Researcher: What surface does the binder cover? The target is a peptidase from Enterobacterales, and the binder is an 89-residue minibinder.

Target sequence: MNRLDPTNNPTPAHELFHLYQYGYALFKQRWYLEGMAKWMETVFKPEEPVSIAMTAPVDCTAWYSQSYNGAIFWQGVVNHYSAIPVTLGPMTYSNQQPVFRKTVFSGGAMAAPLLTALSQQSTRLTQQYQRPMREWSEKQQHQPQDNETICGVVNQLLSTTP

Starting binder: MSEKAERAFLEFIELAARANQKFLAIAKSPTKEGLKRLKELKKQFIERFKRIIKAAGVRISDEELKSLDKFFDSIIKEFEKELKRRKRR

Modeller: It covers a largely hydrophobic helical face, including the target's Leu16, Phe17, Leu19 and Tyr20, along with neighbouring loops. The structures and binding effects, however believable, are computed rather than measured.

Researcher: What happens with isoleucine in place of Phe9 in the binder's first helix, and tyrosine in place of Phe49 in its second?

Modeller: Predicted affinity decreases. Phe9 nestles among target residues including Phe17, Tyr20, Trp39 and Phe105, whereas isoleucine reaches only Tyr20. Tyr49 hydrogen-bonds to the target's Leu19 backbone but leaves Tyr20. Lost aromatic packing is a likely cost, though either change could be responsible.

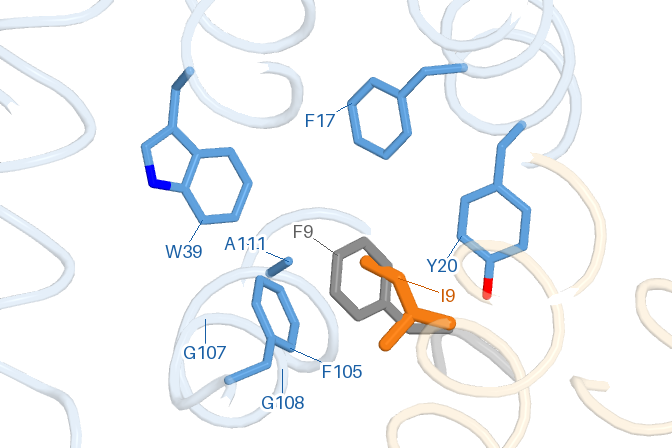
Isoleucine (orange) in place of Phe9 (gray), with target residues including Phe17, Tyr20, Trp39 and Phe105 in blue. In every panel, a dashed line is a polar contact in that particular model; the text goes by what most predictions agree on, which may be fewer bonds.

Researcher: And methionine in place of Ile53, in the second helix?

Modeller: That ranks better and becomes the running best. Isoleucine touches only the target's Tyr20, while the longer, flexible methionine also reaches Gly23 and Tyr24, probably filling that patch more completely.

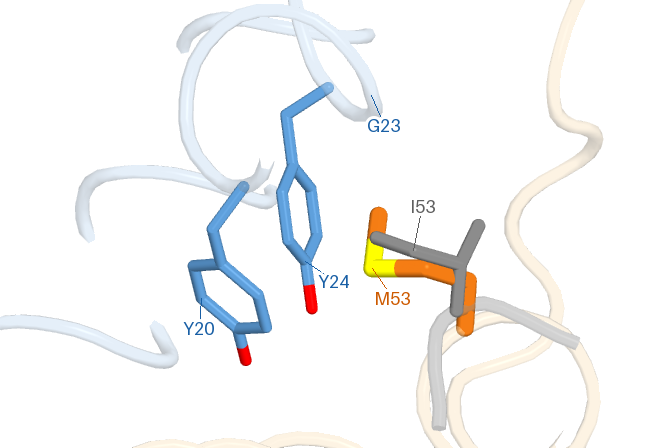
Methionine in place of Ile53, beside target Tyr20, Gly23 and Tyr24.

Researcher: How about leucine in place of Arg18, in the first helix, with alanine in place of Met53?

Modeller: The predicted loss is large. Ala53 has no lasting hold on the target, Leu18 only grazes target Met91, and binder Glu64 loses its salt bridge to target Arg134. Emptying the patch that methionine fills plausibly contributes, but isn't isolated here.

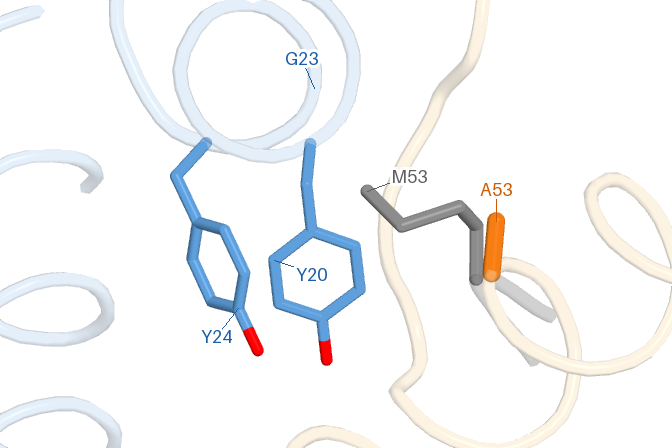
Alanine in place of Met53, with target Tyr20, Gly23 and Tyr24.

Researcher: What about tyrosine in place of Arg18, plus phenylalanine in place of Leu68 in the third helix?

Modeller: This design comes out behind in the prediction. Tyr18 largely gives up arginine's contact with target Met91, while Phe68 keeps target Leu19 and adds Leu16. The contacts don't reveal which change hurts.

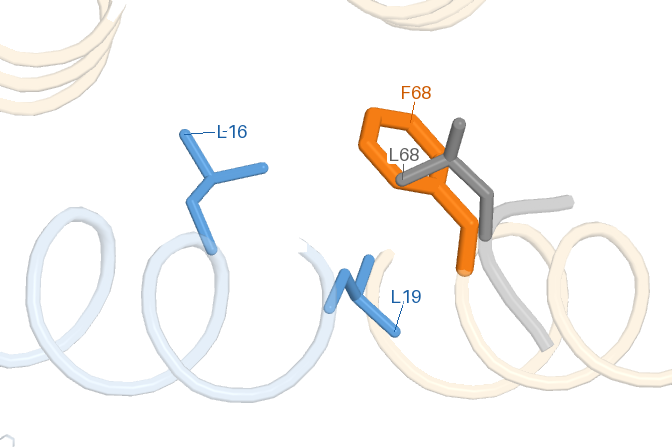
Phenylalanine in place of Leu68, beside target Leu16 and Leu19.

Researcher: Arginine in place of Glu14 and asparagine in place of Leu24, both in the first helix?

Modeller: Together they are predicted to boost binding, and both join the running best. Glu14 has no stable partner, whereas arginine hydrogen-bonds to the target's Thr87 backbone. Asn24 trades leucine's contact with target Leu4 for Pro6, Tyr93 and a hydrogen bond to Thr7. Loops often expose polar groups that suit such side chains, but neither change earns the credit alone.

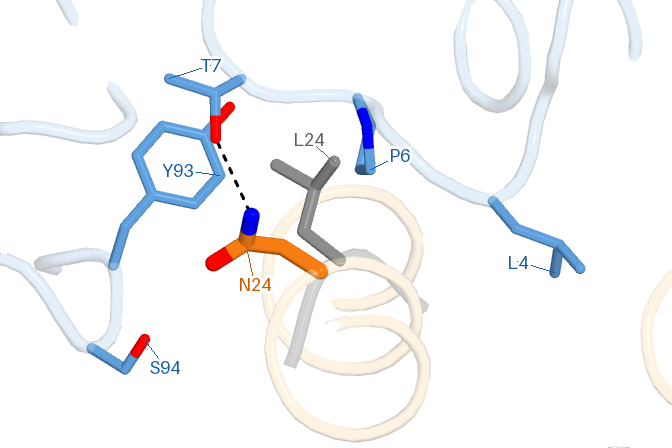
Asparagine in place of Leu24, among target Leu4, Pro6, Thr7 and Tyr93.

Researcher: On the same helix, how does valine in place of Ala17 fare with threonine in place of Asn20?

Modeller: The pair ranks far worse. Val17 exchanges target Phe100 for Val99, and Thr20 touches target Pro12 but lacks asparagine's hydrogen bond to the Ala13 backbone. The binder's Arg14 and Gln21 also lose contacts, so the branched side chains may unsettle how the helix sits.

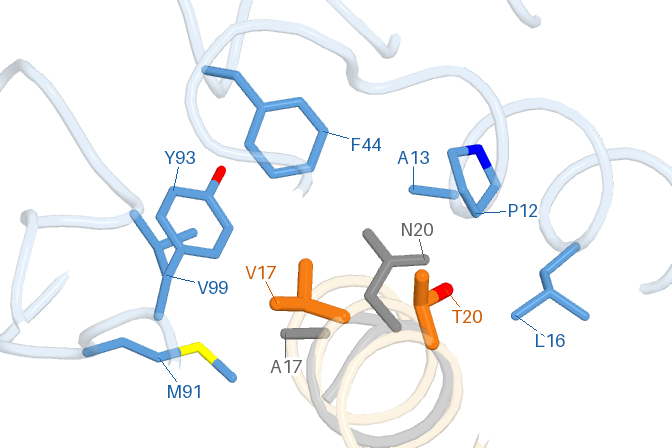
Valine in place of Ala17 and threonine in place of Asn20, near target Pro12, Ala13, Phe44 and Val99.

Researcher: And methionine in place of Ala17, by itself?

Modeller: It is predicted to diminish binding. Alanine fits against the target's Phe44, Met91 and Phe100. Methionine swaps Met91 for Val99, while binder Gln21 loses target Val99 and binder Asn24 loses target Tyr93. A larger residue here seems to displace its neighbours.

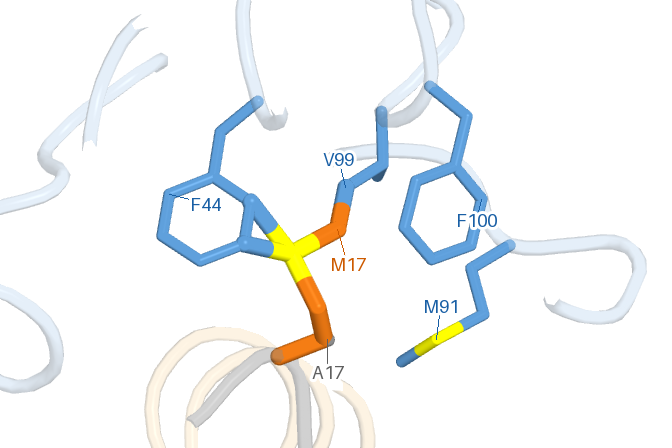
Methionine in place of Ala17, among target Phe44, Met91, Val99 and Phe100.

Researcher: What does tyrosine in place of Phe79 do, in the third helix?

Modeller: Predicted affinity is about the same, so Phe79 stays. Either ring rests on target Leu4, and the added hydroxyl finds no evident partner.

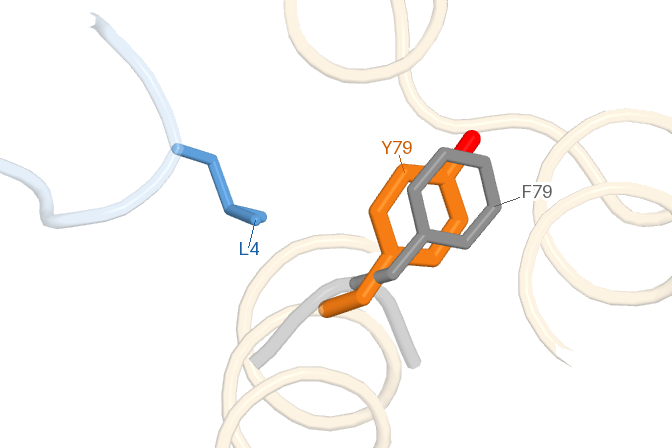
Tyrosine in place of Phe79, beside target Leu4.

Researcher: Back in the first helix, tyrosine in place of Leu10 with threonine in place of Asn20?

Modeller: That ranks about level, and neither is kept. Tyr10 retains leucine's contacts with target Val86 and Phe105 and adds hydrogen bonds to the backbone from Phe105 to Gly108. Thr20 loses the bond to target Ala13 and only skims the surface. The changes could cancel, or both could matter little.

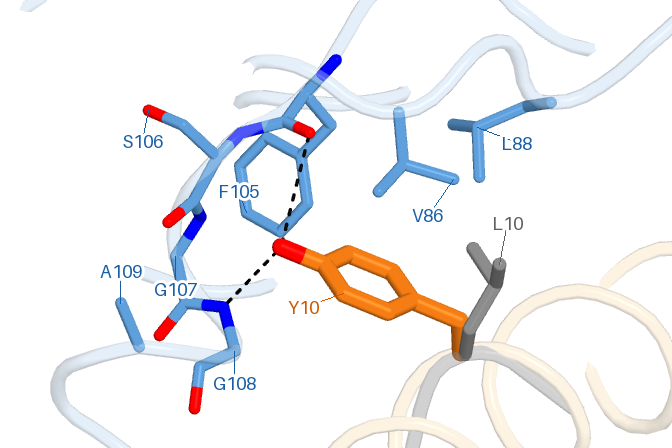
Tyrosine in place of Leu10, with target Val86 and Phe105 through Ala109.

Researcher: Glycine in place of Phe12, on that helix?

Modeller: That brings a predicted loss. The ring lies against the target's Leu16, Phe17 and Tyr20, whereas glycine offers only a backbone hydrogen bond to Tyr20. It probably leaves a hydrophobic gap and may also loosen the helix.

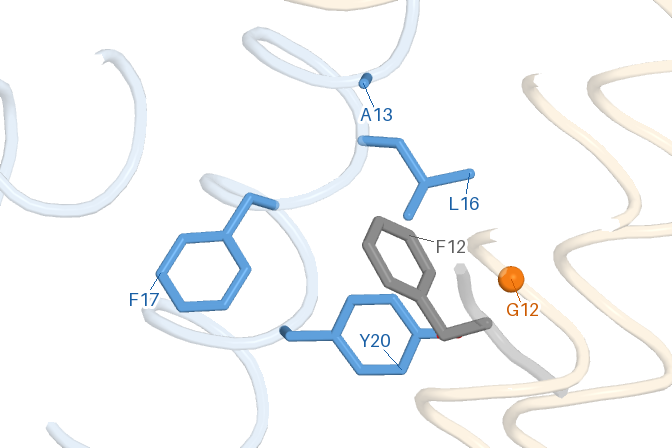
Glycine in place of Phe12, facing target Leu16, Phe17 and Tyr20.

Researcher: What about tyrosine in place of Leu10 alone?

Modeller: The prediction hardly moves, and Leu10 stays. Tyrosine again adds hydrogen bonds to the target backbone, at Ser106, Gly107 and Gly108, perhaps only repaying the cost of displacing water. By comparison, Thr20 appears roughly neutral alongside Tyr10.

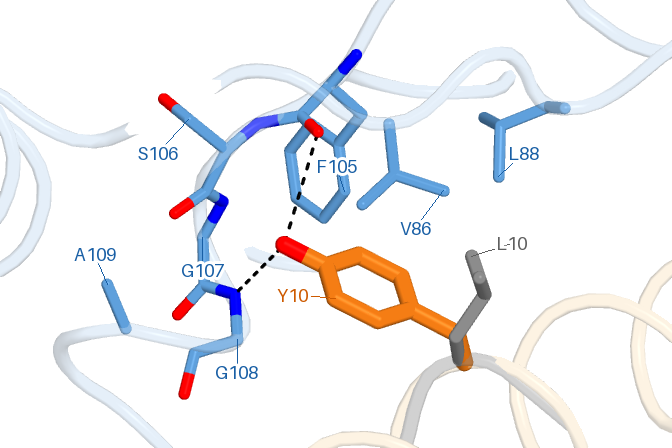
Tyrosine in place of Leu10, near target Phe105, Ser106, Gly107 and Gly108.

Researcher: Leucine in place of Phe12, together with tyrosine in place of Asn24?

Modeller: This ranks worse than the running best. Leu12 keeps target Leu16 and Tyr20 but misses Phe17. Tyr24 still meets target Pro6 and Tyr93, with its hydrogen bond going to Asn95 instead of Thr7. Losing Phe17 echoes the glycine design, though Tyr24 may share the blame.

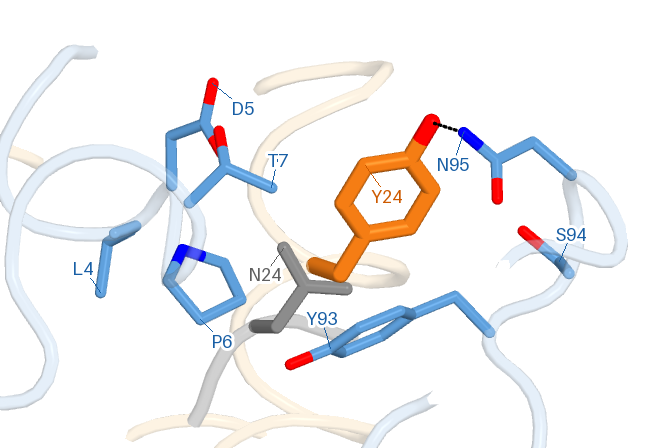
Tyrosine in place of Asn24, among target Pro6, Thr7, Tyr93 and Asn95.

Researcher: In the third helix, aspartate in place of Glu64 and methionine in place of Glu78?

Modeller: With those, predicted affinity decreases. The shorter Asp64 scarcely reaches target Tyr22, which glutamate lies against. Met78 still touches target Arg3 but, being uncharged, gives up the salt bridge. Either loss could matter.

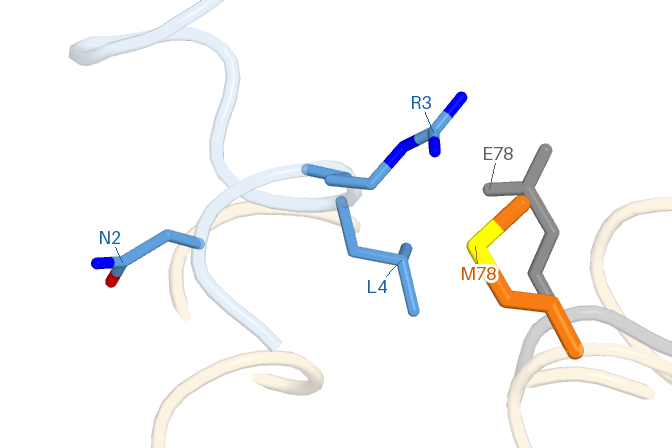
Methionine in place of Glu78, beside target Asn2, Arg3 and Leu4.

Researcher: And threonine in place of Asn20 with leucine in place of Glu64?

Modeller: The pair comes out ahead in the prediction and enters the running best. Thr20 gives up the bond to target Ala13 and settles against Tyr93. Position 64 shifts from target Tyr22 to Leu19, a natural hydrophobic partner for leucine, and binder Glu63 gains a salt bridge to target Arg134. Threonine's earlier showing points toward Leu64 as the helpful change, but they may act together.

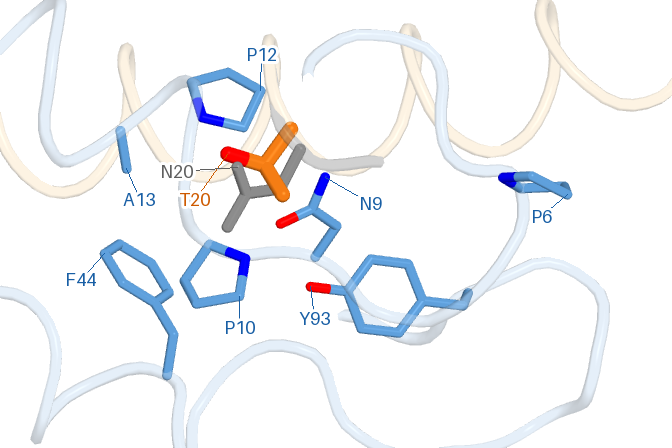
Threonine in place of Asn20, near target Pro12, Ala13 and Tyr93.

Researcher: Isoleucine in place of Val58, in the loop after the second helix?

Modeller: Predicted binding is essentially unchanged, so valine remains. Both cover the target's Gly23 and Tyr24, and the extra carbon finds no new partner. Binder Glu63 loses its salt bridge without an apparent net cost.

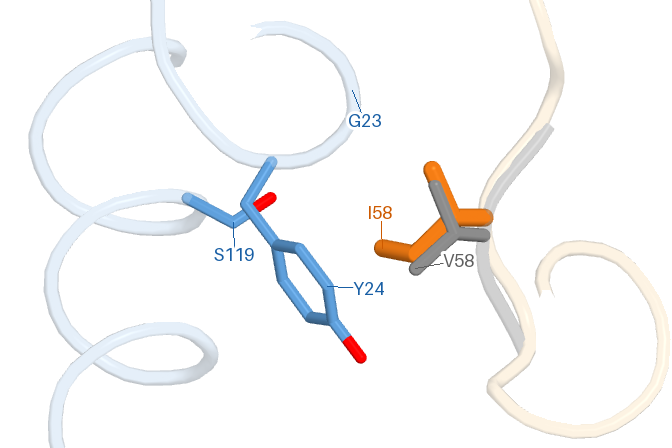
Isoleucine in place of Val58, beside target Gly23 and Tyr24.

Researcher: How does asparagine in place of Arg18 fare?

Modeller: It ranks about the same and isn't carried forward. Asparagine merely brushes target Met91, so arginine's contact there looks dispensable. That suggests Ala53 and Phe68 explain the earlier predicted losses, although those designs have different residues at position 18.

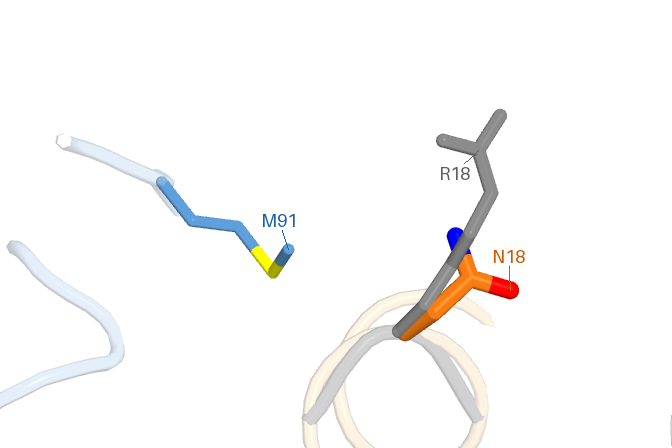
Asparagine in place of Arg18, near target Met91.

Researcher: And leucine in place of Arg14?

Modeller: There is no clear predicted gain or loss, and arginine stays. Leucine replaces the hydrogen bond to target Thr87 with hydrophobic contact to Phe100. Either the two are comparable or neither contributes much.

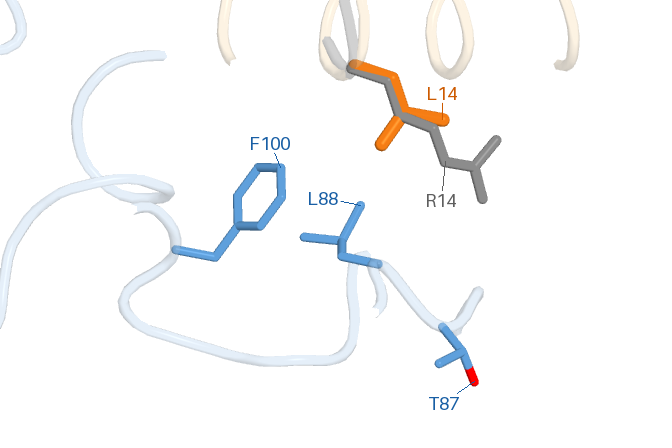
Leucine in place of Arg14, with target Thr87, Leu88 and Phe100.

Researcher: Which design is best overall?

Modeller: The one carrying Arg14, Thr20, Asn24, Met53 and Leu64. It ranks far better than the start, and its interface is modelled with confidence.

Final binder: MSEKAERAFLEFIRLAARATQKFNAIAKSPTKEGLKRLKELKKQFIERFKRIMKAAGVRISDELLKSLDKFFDSIIKEFEKELKRRKRR

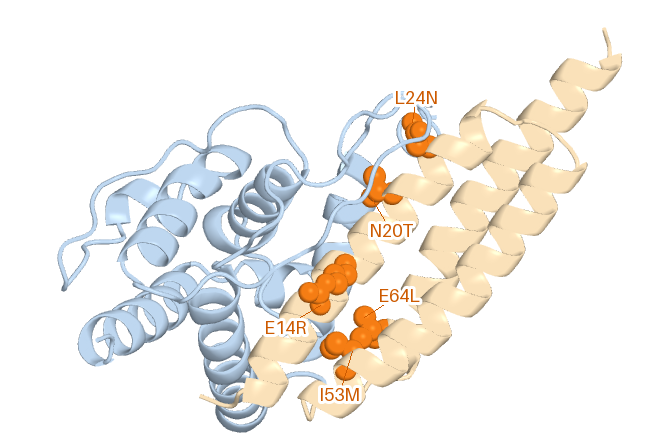
The final complex, with the target pale blue, the binder pale orange and side chains that differ from the start as orange spheres.

Researcher: So what does this target want from a binder?

Modeller: The predictions favor a hydrophobic centre, with aromatic rings at binder positions 9 and 12 against target Phe17 and Tyr20, and methionine at 53 reaching target Gly23 and Tyr24. They prefer a small alanine at 17. Around that centre, they favor asparagine at 24 alongside arginine at 14, and leucine at 64 alongside threonine at 20, each supported as a pair, though leucine serves about as well at 14. Glutamate at 78 seems worth keeping opposite target Arg3.

Binder positions 10, 18, 58 and 79 each tolerate a substitution without predicted gain, even one that adds hydrogen bonds. The predictions argue against shrinking the side chains at 9, 12 and 53, enlarging the one at 17 and, less certainly, putting a ring at 68.